# A nanobody against a Candolleomyces lectin domain, mutation by mutation

The starting design was a nanobody that rested its three binding loops (CDRs) and part of its framework against a ricin B lectin domain-containing protein from Candolleomyces. All structures and binding effects described here were computed, and none was measured in a laboratory.

Target: MALVVGKKIITNVQHFNRVADLEGSAVNAPIIGFKRHGQANQIFNFEPTENTQVKISIRVGNQDVYVASVDPSAGAPLRGVDGGVFSLYTVHQRPGEVFKISIESGGRDLFWTLENDAEKTRVTLQPENGGANQLWAPEAV

Starting nanobody: QVQLQESGGGLVQAGGSLRLSCAASGSISSKSFMGWYRQAPGKQREFVAISYKALANAAGSVKGRFTISRDNAKNTVYLQMNSLEPEDTAVYYCNVKDSHDLYWGQGTQVTVSA

The two are predicted to dock like this:
Amino acid sequence: MALVVGKKIITNVQHFNRVADLEGSAVNAPIIGFKRHGQANQIFNFEPTENTQVKISIRVGNQDVYVASVDPSAGAPLRGVDGGVFSLYTVHQRPGEVFKISIESGGRDLFWTLENDAEKTRVTLQPENGGANQLWAPEAV
Amino acid sequence: QVQLQESGGGLVQAGGSLRLSCAASGSISSKSFMGWYRQAPGKQREFVAISYKALANAAGSVKGRFTISRDNAKNTVYLQMNSLEPEDTAVYYCNVKDSHDLYWGQGTQVTVSA
């Protein structure tokens, strides 16, 4: 499996016509599922930190924004924020060269989830469901 | 341009089995996404199963009953459907993403009688 470090386009495995996308390449916009076009707002930079967690950033113009969820809860969206704000995510490698992305909240893990393949459906945090809609396939950039 | 052809649908009694096939007209990378979806009348199309590299995964509603497999040499993906129930009645579509190109088949009807 390719190590999930550095710049990736990430495809939702269940909804494989969708990649993660910072909506409109805009600061403070949600992360959505969108058709792949390969522009900067679909390139997520996985930056290692201590203890196997990562920060995840996207290039917006001449700055980087970080994927954050300030008060993560079931159903919460993810946003690309500026000002040095970020969340720490755990990447869980899975068989088939795919992975899950989680953040801890209230003593439980919440996972990056795409609920359907409608254009611009938000990626949300959800409890683990065992499904392929919480699996992501990396494409090195 | 790749074309997909589903086959193996038909009428079957509840509790029976069917095996669906989806053959691609040209070469498909061994690293492509290959999936099965279904749509019953008046309902939204729903995910059934996905094959991607070593991953084979099925929707919870069919887990344990349906199994996806692929034969990369034949550019074909299969859906083995066991213990069929009337609720499985639908048009079944295969869907392939190869590199960045997305292809859909025309569908095959599966009808499960009580």

With each chain numbered sequentially, target Phe16 lay at the centre, surrounded by binder Phe33, Tyr37, Ile50, Asn95, Lys97 and Leu102. In CDR2, binder Tyr52 met target Val98 and Ala137, while binder Lys53 paired with target Glu97. Each candidate was compared with the reference, the best design up to that point, and its mutations were kept only if it took that place.

## L55V and L102V

Two binder leucines became valines. Leu55 in CDR2 had touched target Leu135, and Leu102 in CDR3 target Phe16 and Asn17. The candidate was predicted to bind better and became the reference. Val55 added target Val98, Val102 kept only Asn17, and binder Ala54 and Asn57 gained contacts. A shorter side chain may have let CDR2 settle closer, though neither mutation was tested alone.

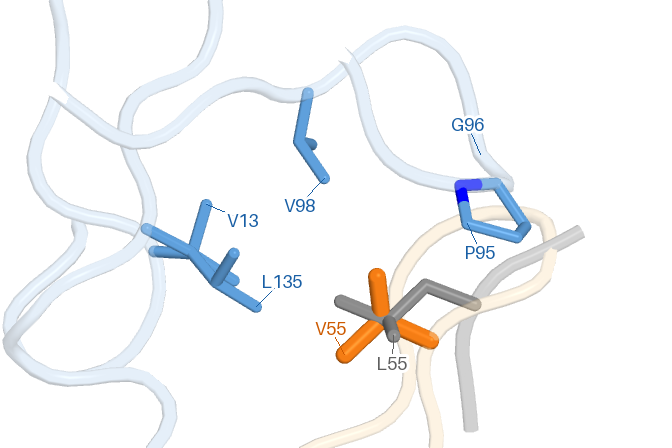
L55V near target Val13, Pro95, Gly96, Val98 and Leu135, with the old side chain gray, the new orange and the target blue. In every panel, a dashed line is a polar contact in that particular model; some don't hold up in repeat predictions, and the text doesn't count them.

## K53L and A54E

In CDR2, binder Lys53 had lain against target Gly96 and formed a salt bridge with Glu97, while binder Ala54 touched target Pro95. Predicted binding improved, and both mutations were carried forward. Leu53 kept the same neighbours, Glu54 hydrogen-bonded to the Gly96 backbone, and binder Lys31 took over the salt bridge. The pair probably gained a hydrogen bond without leaving the target's charge unpaired.

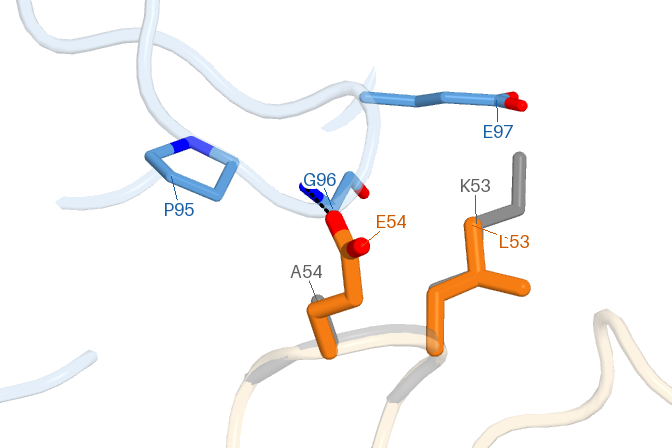
K53L and A54E beside target Pro95, Gly96 and Glu97.

## G35R and V96G

Binder Gly35 in CDR1 and Val96 in CDR3 had only grazed target Phe16. This candidate was predicted to bind far worse. It could not be placed reliably, so contacts offered no explanation, but arginine may have crowded the pocket around Phe16.

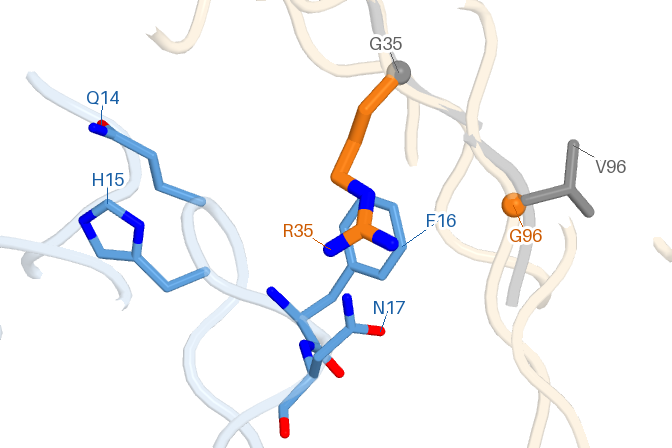
G35R and V96G laid onto the reference pose, near target Gln14 to Asn17.

## L53I and V55S

Binder Leu53 had rested on target Gly96 and Glu97, and binder Val55 on target Val98 and Leu135. Binding was predicted to be much worse, and no dependable pose emerged. Serine perhaps suited that hydrophobic patch poorly, or isoleucine's branching strained the loop.

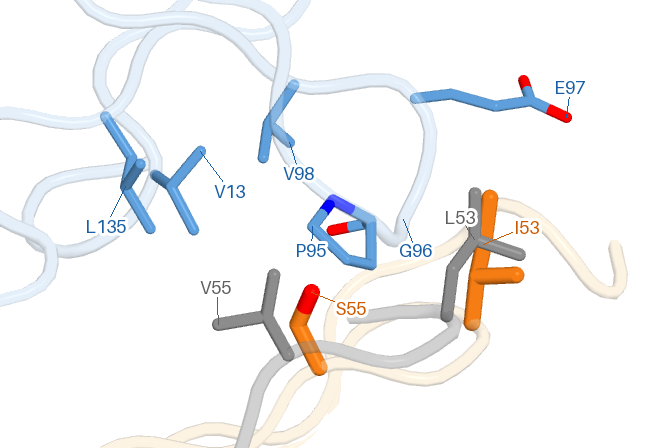
L53I and V55S laid onto the reference pose, near target Gly96, Glu97, Val98 and Leu135.

## F33L and E54M

Binder Phe33 in CDR1 had covered target Thr11, Val13 and Phe16, while binder Glu54 bonded to target Gly96. The prediction was for far worse binding. The nanobody sat differently, with Leu33 on target Val70 and Val85 and Met54 lacking a stable partner. Losing both ring and hydrogen bond plausibly unseated it.

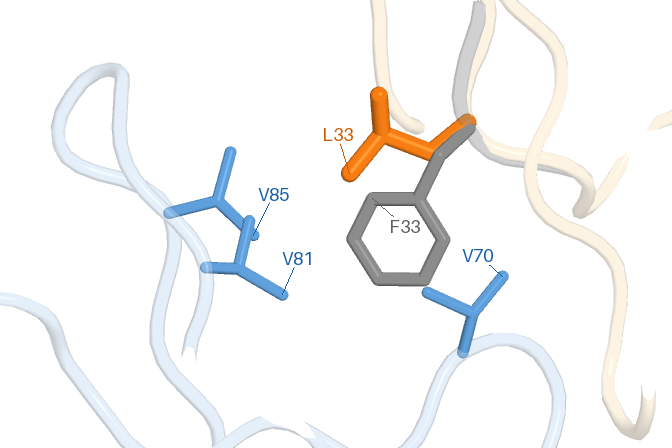
F33L near target Val70, Val81 and Val85, with the old binder laid onto the new pose.

## N57D and N95V

Binder Asn57 in CDR2 had hydrogen-bonded to the backbone of target Gly130 and Ala132, and binder Asn95 in CDR3 had touched target Phe16. The candidate was predicted to bind better and took over as reference.

Asp57 kept the Ala132 bond, and Val95 stayed against Phe16. Binder Tyr37 gained a hydrogen bond to target His15 and contact with Asp117, while binder Lys97 lost its bond to the Phe16 backbone. Nonpolar valine may have suited the aromatic ring better than an amide did, but the credit belonged to the pair.

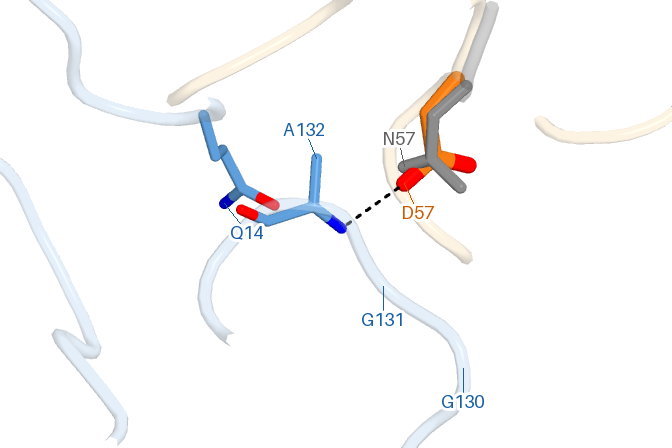
N57D beside target Gln14, Gly130, Gly131 and Ala132.

## Y52F and V102Q

Binder Tyr52 had reached target Val13, Val98 and Ala137, and binder Val102 target Asn17. Modelled binding was far worse. Phe52 lost Val13, Gln102 merely brushed the target, and binder Tyr37 let go of target His15. The tyrosine hydroxyl, the compact valine or both may have helped seat the interface.

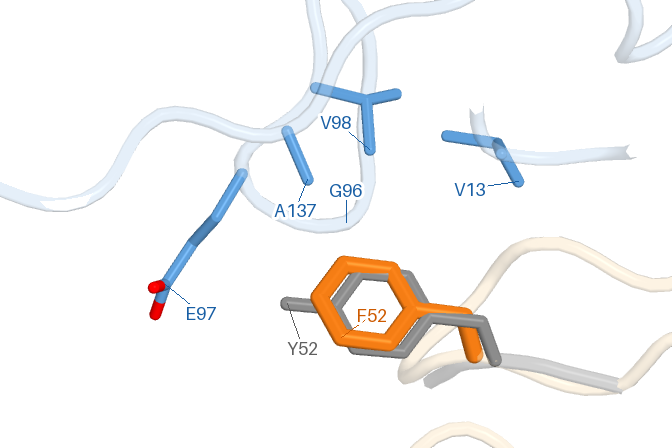
Y52F among target Val13, Val98 and Ala137.

## F33L and K97M

Binder Phe33 had spanned target Thr11, Val13, Phe16 and Ala137, while binder Lys97 in CDR3 hydrogen-bonded to Thr11 and lay along Phe16. The pair was predicted to bind much worse, and its placement was uncertain. Leucine offers less surface and methionine lacks lysine's amine, so either could have mattered.

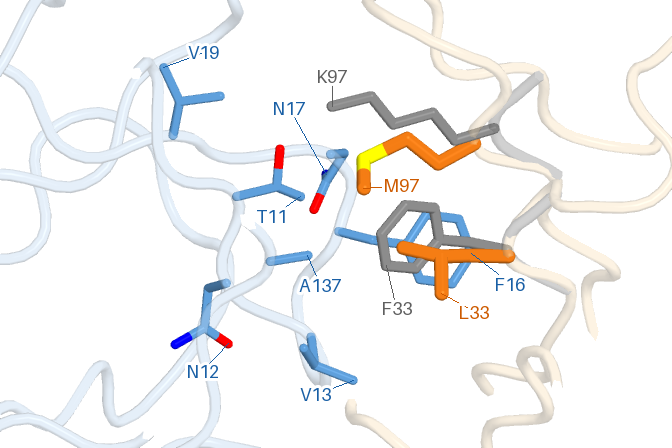
F33L and K97M laid onto the reference pose, near target Thr11, Val13, Phe16 and Ala137.

## G35Y and I50V

Binder Gly35 had sat at the edge of target Phe16, and binder Ile50 in CDR2 against target Val13 and Phe16. Predicted binding worsened sharply. Tyr35 reached Phe16 and bonded to the Val13 backbone, but binder Val50 and Phe33 both lost Phe16. The new ring seemingly made its contacts at its neighbours' expense.

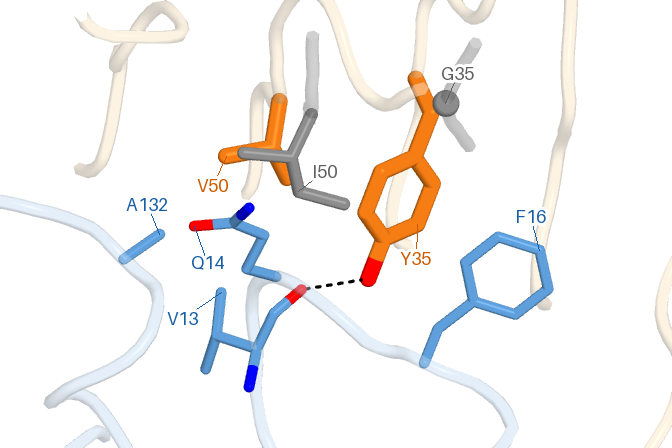
G35Y and I50V beside target Val13, Gln14 and Phe16.

## L53G and H100F

Binder Leu53 had covered target Gly96 and Glu97, and binder His100 in CDR3 target Arg36 and Glu139. The candidate was expected to bind far worse. Phe100 kept both partners, whereas Gly53 held none and binder Glu54 lost target Pro95. Glycine may have loosened CDR2, though phenylalanine could also have suited its charged neighbours poorly.

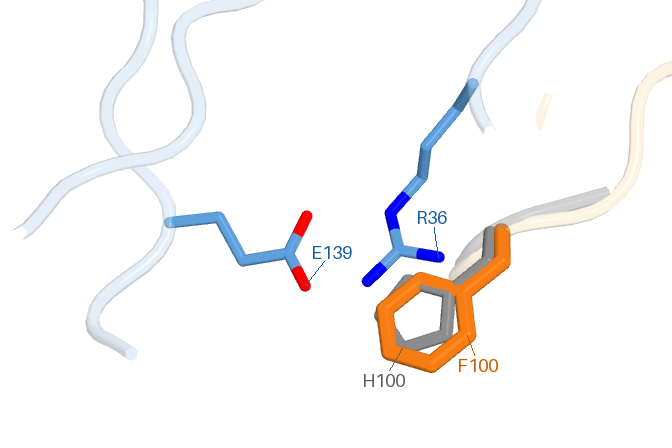
H100F beside target Arg36 and Glu139.

## E54Y and V96L

Binder Glu54 had touched target Pro95 and bonded to Gly96, while binder Val96 skimmed target Phe16. Much worse binding was predicted. Tyr54 kept both neighbours but lost the hydrogen bond, and Leu96 made no lasting contact. That suggested bulk was a poor substitute for the bond, although leucine may have contributed.

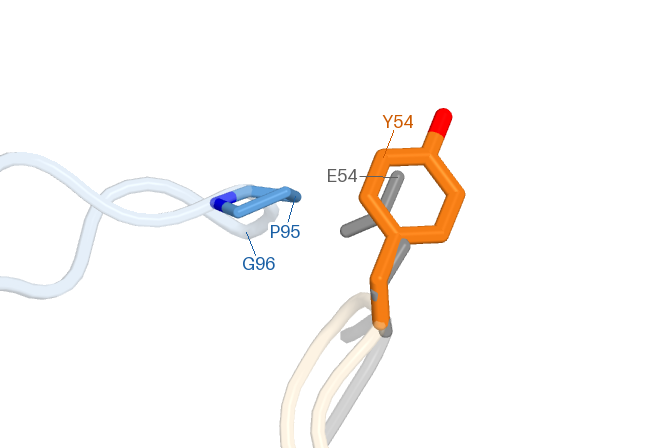
E54Y beside target Pro95 and Gly96.

## F33L and Y52W

Binder Phe33 and Tyr52 had shared target Val13 and Ala137, among other partners. With one ring removed and the other enlarged, the candidate was predicted to bind far worse. No trustworthy pose resulted, perhaps because this surface needed the original shapes.

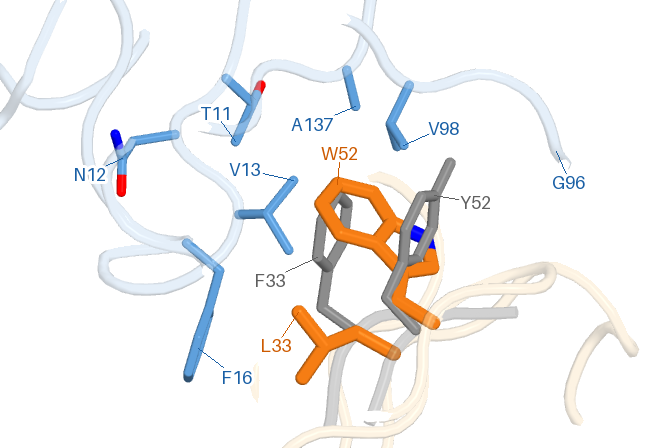
F33L and Y52W near target Val13, Phe16, Val98 and Ala137.

## K31F and G35L

In CDR1, binder Lys31 had formed the salt bridge with target Glu97, and binder Gly35 had scarcely met target Phe16. Computed binding was much worse, with the pose unresolved. Phenylalanine cannot make a salt bridge, and leucine may have lacked room.

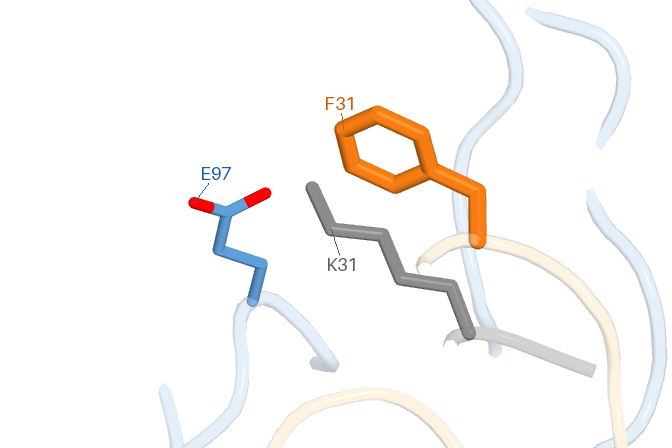
K31F beside target Glu97.

## V55W and V96M

Binder Val55 had nestled against target Val98 and Leu135, while binder Val96 lightly touched target Phe16. This candidate was predicted to bind far worse. It had no reliable placement, possibly because the larger side chains did not fit.

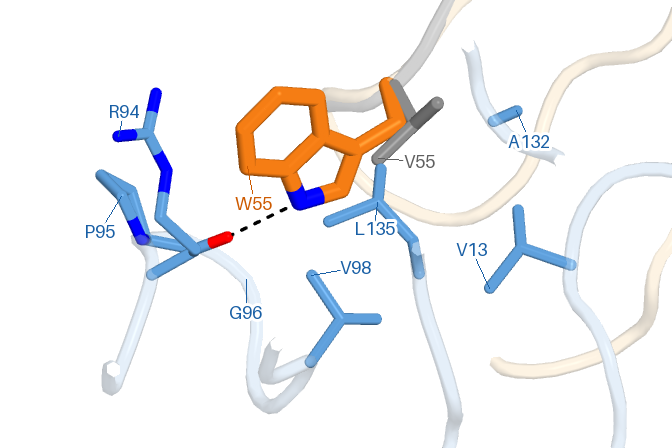
V55W near target Pro95, Val98 and Leu135.

## G35F and L53M

Binder Gly35 had bordered target Phe16, and binder Leu53 had leaned on target Gly96 and Glu97. Predicted binding was far worse, and the pose remained in doubt. Crowding at position 35 would fit the arginine, tyrosine and leucine candidates too, though each carried a second mutation.

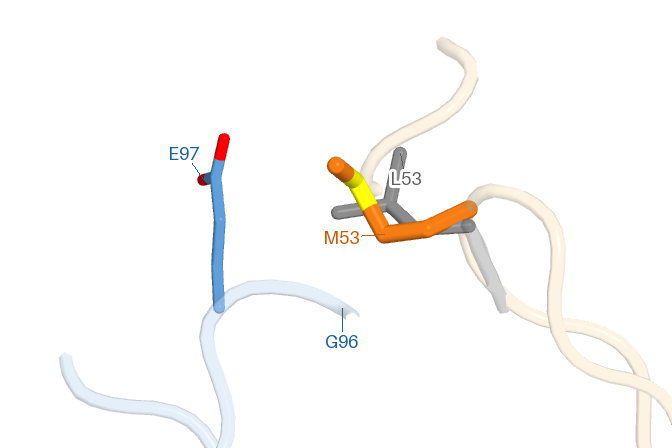
L53M laid onto the reference pose, beside target Gly96 and Glu97.

## E54V and K97Y

Binder Glu54 and Lys97 had hydrogen-bonded to target Gly96 and Thr11, respectively. The candidate was predicted to bind much worse. Val54 retained only target Pro95 and Tyr97 only target Phe16, while binder Tyr37 lost its bonds to target Gln14 and His15. The missing polar links were a likely cause.

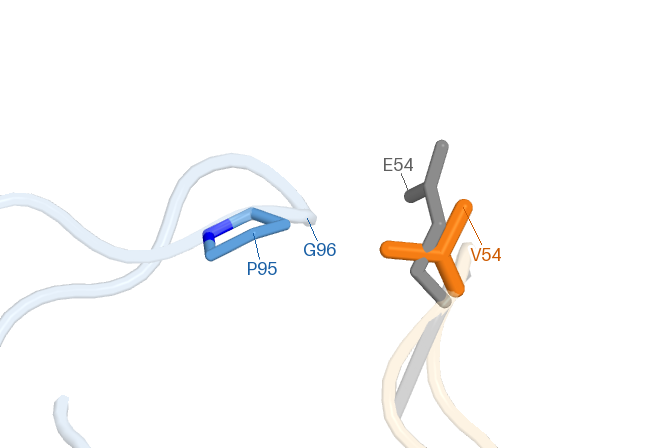
E54V beside target Pro95 and Gly96.

## I50N and D57Q

Binder Ile50 had pressed against target Val13 and Phe16, and binder Asp57 had bonded to target Ala132. Far worse binding was predicted. Asn50 bonded to the backbone of target Val13 and Gln14, but Gln57 lost its bond and binder Tyr52 lost Val13. The new bonds may not have repaid the cost of burying a polar group.

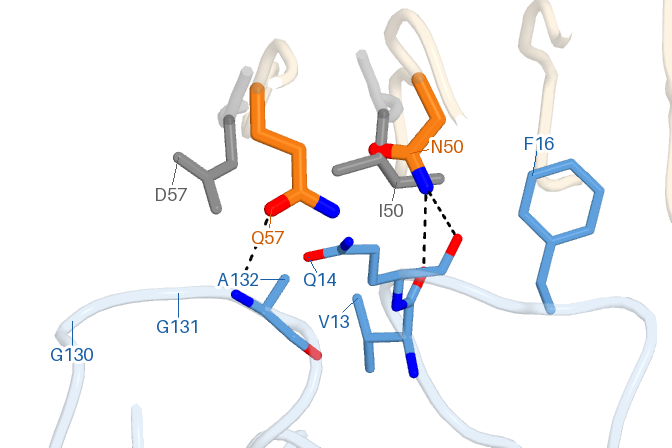
I50N and D57Q near target Val13, Gln14, Phe16 and Ala132.

## K53L, A54E, L55V, N57D, N95V and L102V together

The best design carried these six mutations. It was predicted to bind far better than the starting nanobody, with a confidently modelled interface.

Final nanobody: QVQLQESGGGLVQAGGSLRLSCAASGSISSKSFMGWYRQAPGKQREFVAISYLEVADAAGSVKGRFTISRDNAKNTVYLQMNSLEPEDTAVYYCVVKDSHDVYWGQGTQVTVSA

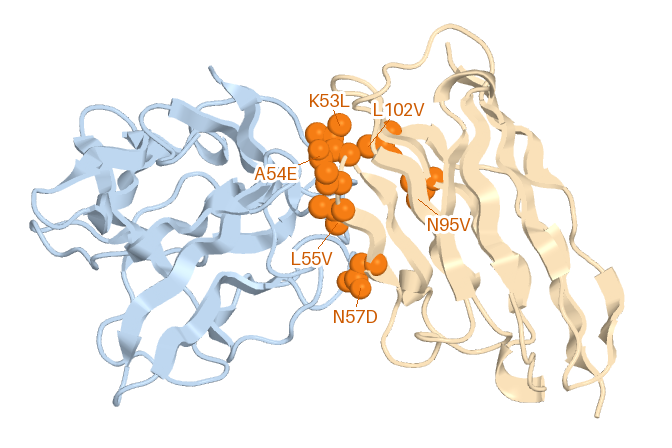
The final complex, with the target pale blue, the binder pale orange and the changed side chains as orange spheres.

## What the target wanted

Because mutations came in pairs, preferences at single positions remained inferences. Around target Val13 and Phe16, the predictions favored a snug nonpolar pocket of binder Phe33, Ile50 and Val95, with Gly35 leaving room and Tyr52 alongside. They also favored compact valines at binder positions 55, 96 and 102, and leucine at 53.

Around that core, they favored specific polar links: binder Lys31 to target Glu97, binder Tyr37 to target Gln14 and His15, binder Lys97 to target Thr11, and binder Glu54 and Asp57 to the target backbone at Gly96 and Ala132.

The predictions argued against filling binder position 35, shrinking Phe33, making Ile50 smaller or polar, and trading the polar links for hydrophobic side chains. New contacts were no sign of improvement when established ones were lost along the way.